Client: What surface does this minibinder cover on the target, a TIGR00725 family protein from Nitrososphaerota?

Target sequence: MTVAIILSKSLPKRIAVCGSNVLTSQFVINIAENLGSEIGKHNGILLCGGMGGVMESVSRGVKKSNGITVGILPNENKSDANPYIDIIINTSLGKMRNFFVVSIADVVIGIAGSWGTLSELSMAMNLNKKVILLANTGGVVDLLINSKSQTPSGTFFIAKDINSAISEAFSSN

Starting binder: MIDEKFEELVEYFEELVKDRSPEDKERAAKALDVLREFFKKDIGFFLLPDNIEWRSLEEIEKLEEERRRRR

The two are predicted to dock like this:
């Protein structure tokens, strides 16, 4: 079987998950891991920065459901990727690599996070990507949700739980 | 030139998985589908075999086990 034959098949959805590279609570860890498991169950491909924190937790979840994980890393050092990344892309672009994470995604999901996450989410919205914010995870995600009246209409979907995030991510819209 | 770079990546992955399980071959094909999106958006300029590492399912299982032991 050649790879060219495989490439003629329809493509699975590419789901970018954005969140901090440091963990702040067991609640966020569990949500990220469970979200990852659902992504894999729905045959999505995870895109992330390939580092620790939320990225590692969601990657672990996707691996548990036999899904595919793609890490887009800021440096050349391969030892920086978390152990759950199938495909490691070493960019040497530093923080600029965040653009590449979201630019090839079909859907972008935000969980908690800080300035790096905010930059990814704002780029995704500016690129007219489907952006889903997982409510009550804290960080810049909740900052955006709580400031919704000051944002352009229809720039992101607020998911109350993982089921609604997954339903929106894999909808045909 | 972009088409030639993507074809180089296809050949790279075909060699990597030529003796691997059907499951690993499918995972490689999905990886190539993601890489192709970079070229379709004209942002694949940095994608070379030397920049890309692929892990078999066996390698991931070993890394996960090692992580559990290092506490």
């Amino acid at each position: 079987m050649t790879v060219a034959i495989i490439l003629s098949k329809s493509l699975p959805k590419r789901i970018a998950v954005c969140g901090s590279n440091v963990l702040t609570s067991q609640f966020v860890i569990n949500i990220a891991e469970n979200l990852g498991s659902e992504i894999g169950k729905h045959n999505g491909i995870l895109l992330c920065g390939g580092m620790g924190g939320v990225m590692e937790s969601v990657s672990r979840g996707v691996k548990k459901s036999n899904g595919i994980t793609v890490g887009i890393l800021p440096n050349e050092n391969k030892s920086d990727a978390n152990p759950y990344i199938d495909i490691i892309i070493n960019t040497s672009l530093g923080k600029m690599r965040n653009f590449f994470v979201v630019s090839i995604a079909d859907v972008v999901i935000g969980i908690a996070g800080s300035w790096g996450t905010l930059s990814e989410l704002s780029m995704a919205m500016n690129l007219n990507k489907k952006v889903i914010l997982l409510a009550n995870t804290g960080g810049v995600v909740d900052l955006l949700i709580n400031s919704k009246s000051q944002t352009p209409s229809g720039t992101f979907f607020i998911a109350k739980d993982i089921n609604s995030a997954i339903s929106e991510a894999f909808s045909s819209n | 030139m972009i088409d030639e770079k993507f074809e180089e990546l296809v050949e790279y992955f075909e060699e990597l998985v030529k003796d691997r399980s059907p499951e690993d071959k499918e995972r490689a094909a999905k990886a190539l589908d993601v890489l192709r999106e970079f070229f379709k958006k004209d942002i694949g300029f940095f994608l070379l075999p030397d920049n890309i590492e692929w892990r078999s399912l066996e390698e991931i299982e070993k890394l996960e086990e090692e992580r559990r032991r290092r506490r």

Consultant: It covers a largely hydrophobic patch of strands and the neighboring helices and loops. All structures and outcomes here are computed, not measured. Each step modifies the incumbent, the best design so far.

Client: What does L to V at position 32, in binder helix 2, do?

Consultant: It is predicted to be tolerated, without displacing the incumbent. The shorter valine loses contact with target V3, which seems dispensable here.

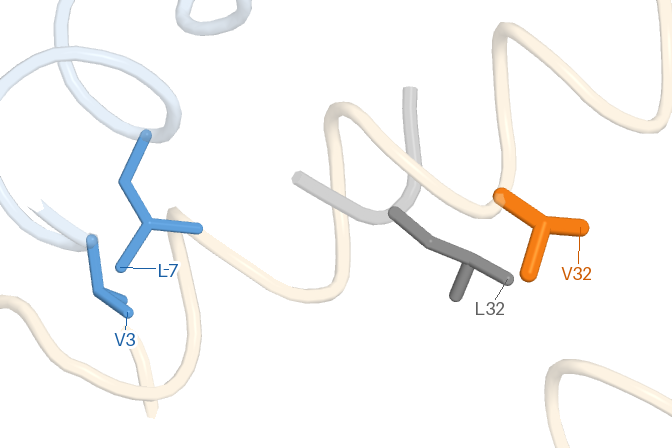
L to V at position 32 near target V3 and L7, with the old side chain gray, the new orange and target residues blue. Throughout, dashed lines are the polar contacts of just the one model drawn; the text follows the consensus of the predictions, so the two can differ.

Client: And the loop replacements D to W at position 50 and R to A at position 55?

Consultant: The pair comes out far behind in the prediction, with no reliable pose. Binder D50 only grazes target K78, but binder R55 hydrogen-bonds to the backbone of target N82 and I85. Alanine's side chain cannot do that, though either replacement could be responsible.

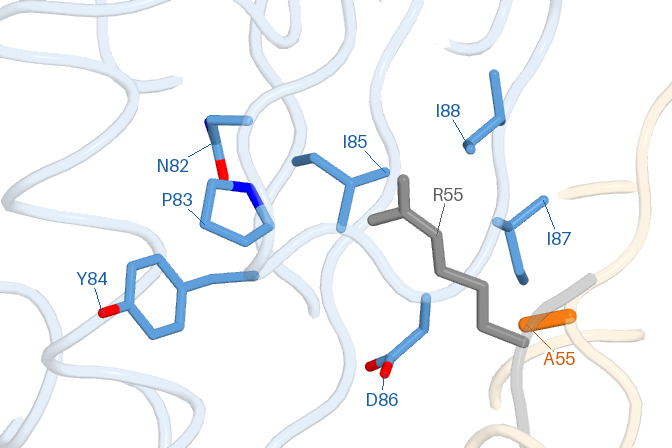
R to A at position 55 beside target N82 through I88.

Client: What about V to M at position 10, in helix 1, with F to L at position 46, in a loop?

Consultant: The modelled interface deteriorates sharply. Either residue at position 10 merely brushes target L7. Position 46 keeps target F100 but loses T91, and binder K41 loses target I104. The missing ring is a plausible cause, but is not isolated.

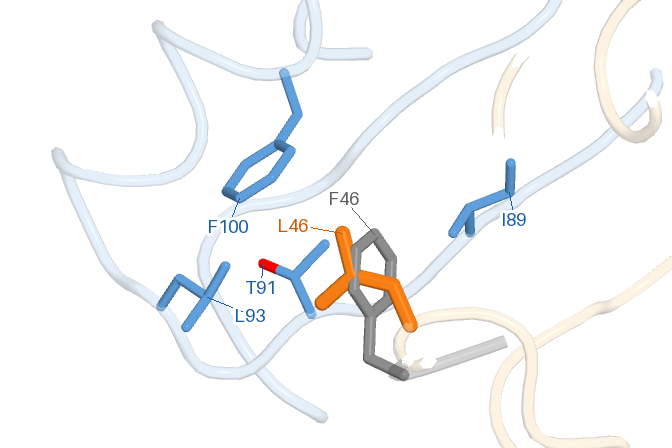
F to L at position 46 near target T91 and F100.

Client: How does K to T at position 41, in helix 2, fare?

Consultant: It is computed to be strongly unfavorable. Lysine lies against target S103 and I104, whereas threonine meets F100, and binder F46 loses target T91 and F100. Lysine's reach seems to outweigh its closeness to the positive target K129.

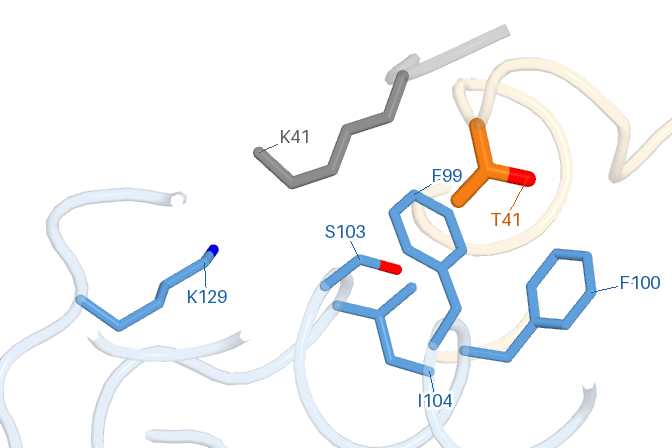
K to T at position 41 among target F100, S103, I104 and K129.

Client: And I to Y at position 52, in the binder's strand?

Consultant: This is predicted to diminish binding greatly. Isoleucine skims target I87 and I88, while tyrosine rests on I89, and contacts appear elsewhere. Those gains do not explain the result.

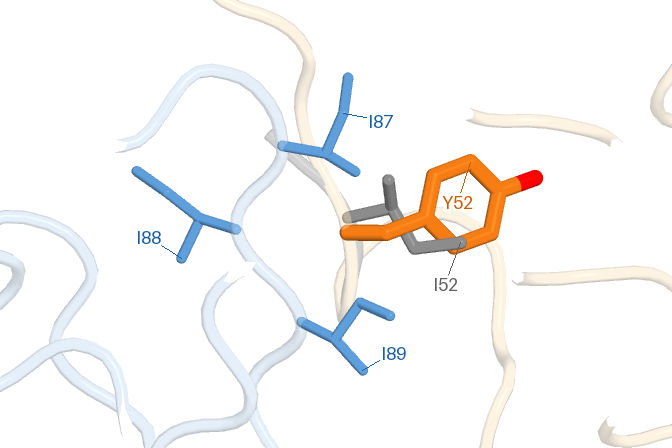
I to Y at position 52 beside target I87, I88 and I89.

Client: What of F to L at position 6, in helix 1, with R to M at position 36, in helix 2?

Consultant: They come out behind in the prediction. Position 6 loses its faint touch on target L7, while methionine settles against that residue. Elsewhere, binder F38 loses target I89 and binder K41 loses target I104, possibly outweighing the gain.

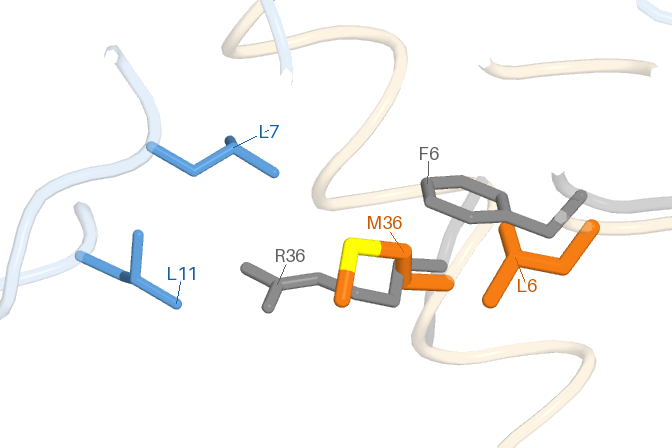
F to L at position 6 and R to M at position 36 near target L7 and L11.

Client: Next, W to L at position 54, in the strand, with R to E at position 68, in helix 3?

Consultant: The modelled interface improves, and this becomes the incumbent. Leucine keeps tryptophan's hydrophobic contact with target I87, and glutamate grazes target Y84 where arginine has no steady partner. Binder R27 also nestles against target D86. Neither replacement can take sole credit.

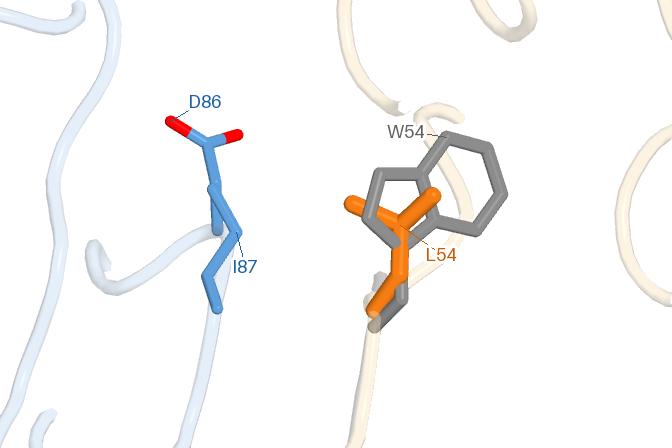
W to L at position 54 beside target D86 and I87.

Client: And E to Y at position 53, also in the strand?

Consultant: The prediction is level, so the incumbent stays. Both residues touch target K78 and I88 and bond backbone to backbone with I88, an interaction needing no particular side chain.

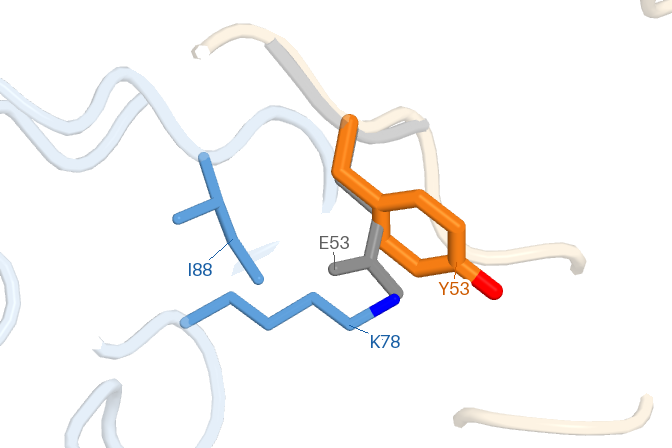
E to Y at position 53 with target K78 and I88.

Client: What about D to E at position 33, in helix 2, with R to N at position 71, the binder's C-terminus?

Consultant: They are predicted to be tolerated, but are not kept. Either acid contacts target L11. Asparagine removes a positive charge near target R60, with no evident net benefit.

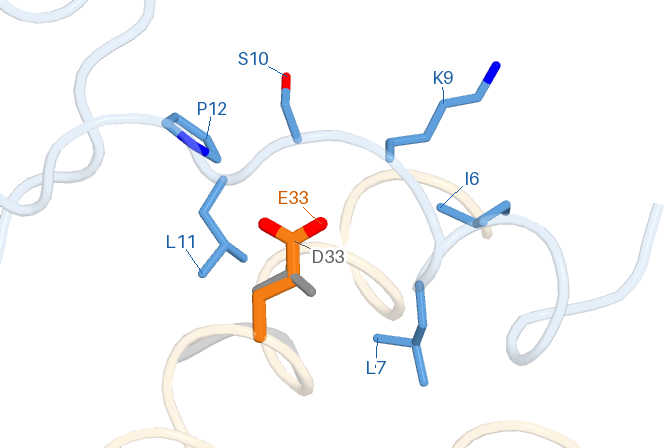
D to E at position 33 near target L7, L11 and P12.

Client: How about R to L at position 55, in its loop, with L to Y at position 63, in helix 3?

Consultant: This step is predicted to be severely damaging, and no dependable pose emerges. Leucine cannot supply arginine's side-chain hydrogen bonds to the backbone of target A81, N82 and I85. That echoes the alanine step, although a bulkier residue at position 63, where leucine meets target P83, may contribute.

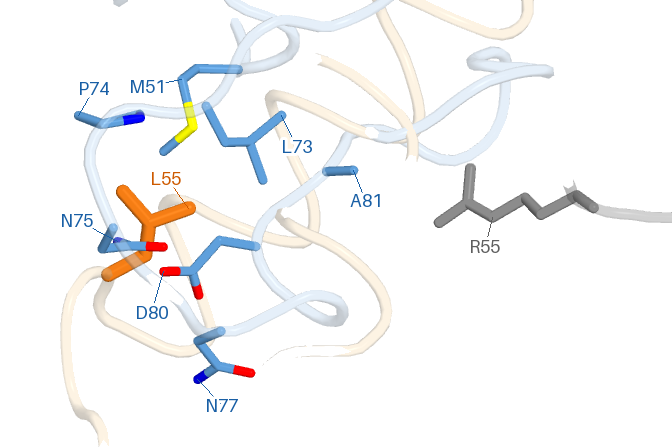
R to L at position 55, overlaid on the incumbent's pose, with target N77, D80 and A81.

Client: And K to L at position 30, in helix 2?

Consultant: It is predicted to boost binding and joins the incumbent. Leucine retains target I68 and adds P12, while binder E37 gains target L11. An uncharged side chain probably suits these nonpolar neighbors better.

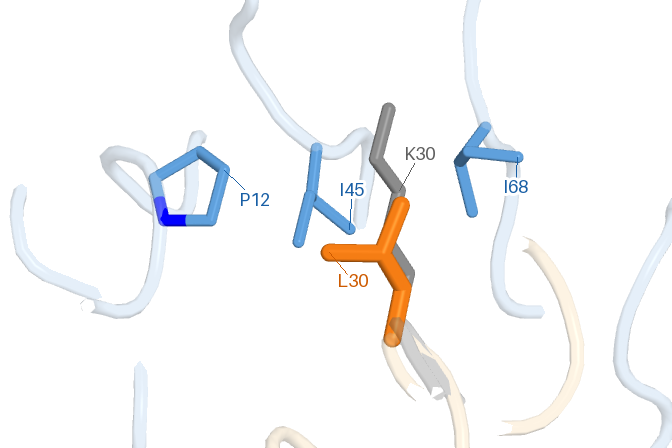
K to L at position 30 among target P12, I45 and I68.

Client: What does F to L at position 38, along the same helix, do?

Consultant: It falls far behind in the prediction. Leucine still reaches target F100 and I104, but binder E37 loses target L11 and binder F46 loses target I89. The larger ring may fill this hydrophobic site better and support its neighbors.

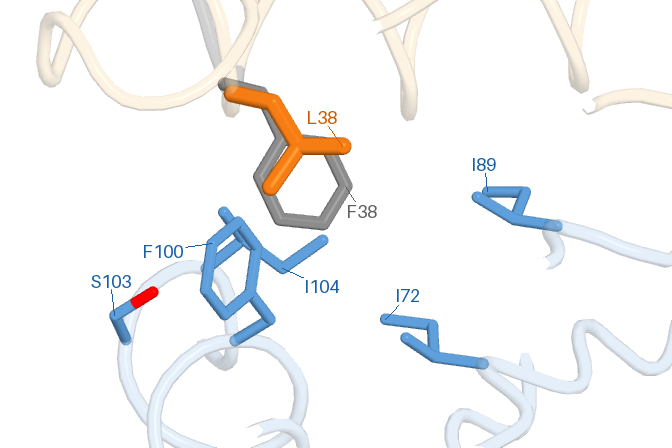
F to L at position 38 among target I89, F100 and I104.

Client: And L to M at position 35, also in helix 2?

Consultant: It is computed to be neutral, leaving the incumbent in place. Contact with target I89 thins, perhaps offset by new contacts elsewhere with target N90 and K63.

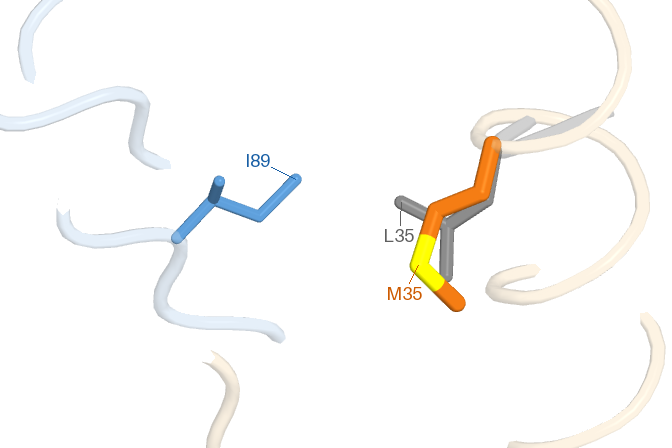
L to M at position 35 beside target I89.

Client: What of A to W at position 28, in helix 2, with N to F at position 51, in a loop?

Consultant: Together they are computed to be highly unfavorable. Position 28 trades a glancing contact with target V3 for others with D86 and I87, and position 51 keeps its backbone bond to target N90. Binder R27, E37 and K41 each lose some packing, suggesting that the added bulk shifts the fit.

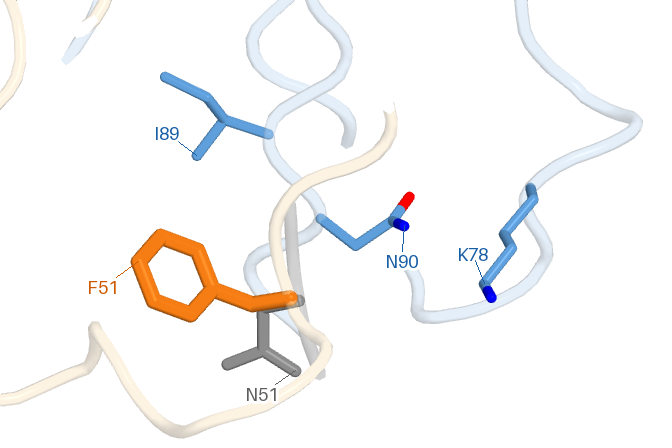
N to F at position 51 near target K78, I89 and N90.

Client: How does F to Y at position 46, in the loop, fare?

Consultant: The modelled interface deteriorates. Tyrosine keeps target F100 but gives up I89 and T91, and binder K41 leaves target S103 and I104. The hydroxyl may be awkward in this mostly nonpolar patch.

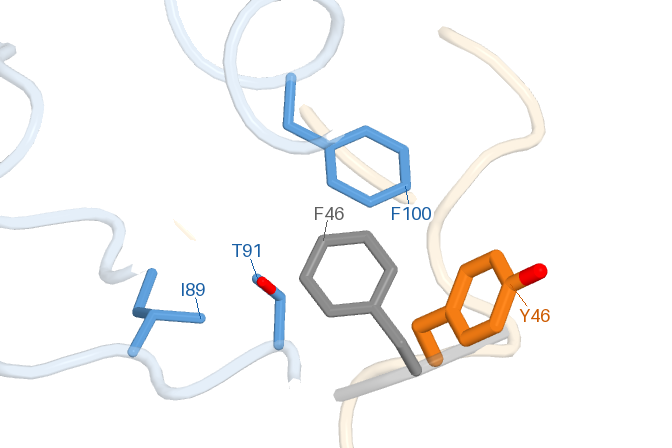
F to Y at position 46 with target I89, T91 and F100.

Client: And F to L at position 38 with D to P at position 42, in the adjoining loop?

Consultant: The combination is predicted to diminish binding greatly. Leucine touches target I89 as well as F100 and I104, and neither residue at position 42 has a steady partner. Binder E37 again loses target L11. Proline evidently does not compensate for the lost ring.

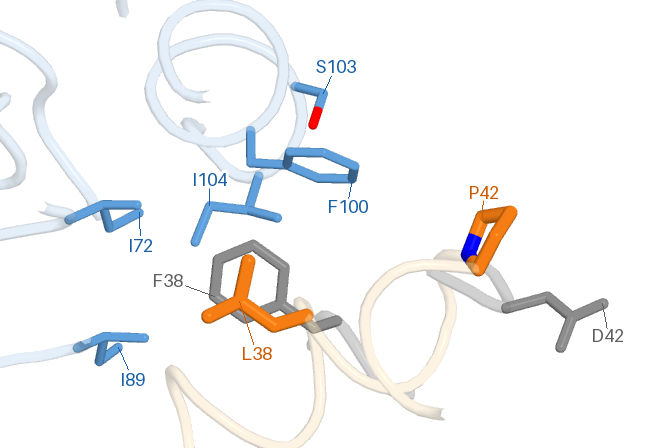
F to L at position 38 and D to P at position 42, with target I89, F100 and I104.

Client: What about E to M at position 14, in helix 1?

Consultant: The prediction hardly moves, and the incumbent stands. Methionine loses glutamate's contact with target V3 and its hydrogen bond to the backbone of A4, so these appear to contribute little.

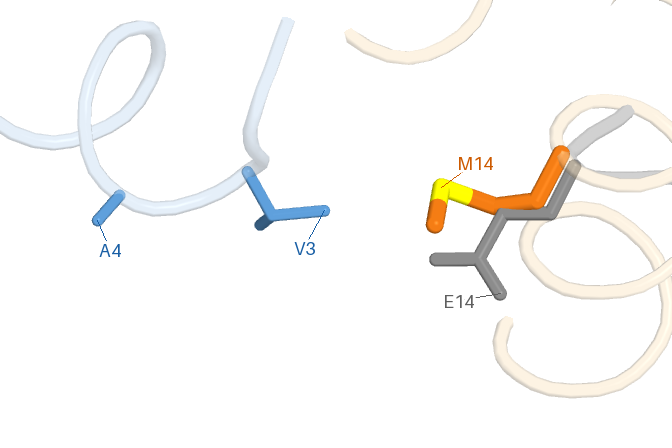
E to M at position 14 near target V3 and A4.

Client: Which design is best overall?

Consultant: The one with K to L at position 30, W to L at position 54 and R to E at position 68. It comes out ahead of the start in the prediction, with a confidently modelled interface.

Final binder: MIDEKFEELVEYFEELVKDRSPEDKERAALALDVLREFFKKDIGFFLLPDNIELRSLEEIEKLEEERERRR

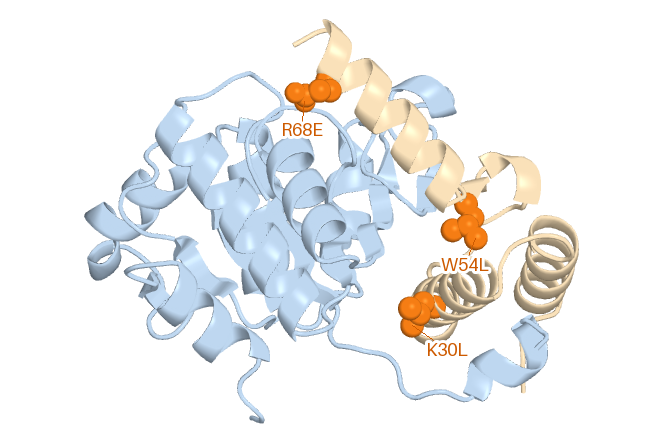
The final complex, with the target pale blue, the binder pale orange and side chains differing from the start as orange spheres.

Client: So what does this target want from a binder?

Consultant: The predictions favor a hydrophobic face on helix 2, with binder L30 against target P12 and I68, and binder F38 against target F100 and I104. They also favor phenylalanine at position 46 and the long lysine at 41. Keep the backbone pairing of binder positions 51, 53 and 55 with target N90, I88 and D86, and probably arginine at 55, although it is only replaced alongside other changes. Leucine suffices at 54, while 14, 32, 35 and 53 allow some variation. Avoid leucine at 38, threonine at 41 and tyrosine at 46 or 52, and be wary of large aromatics at 28 and 51 together.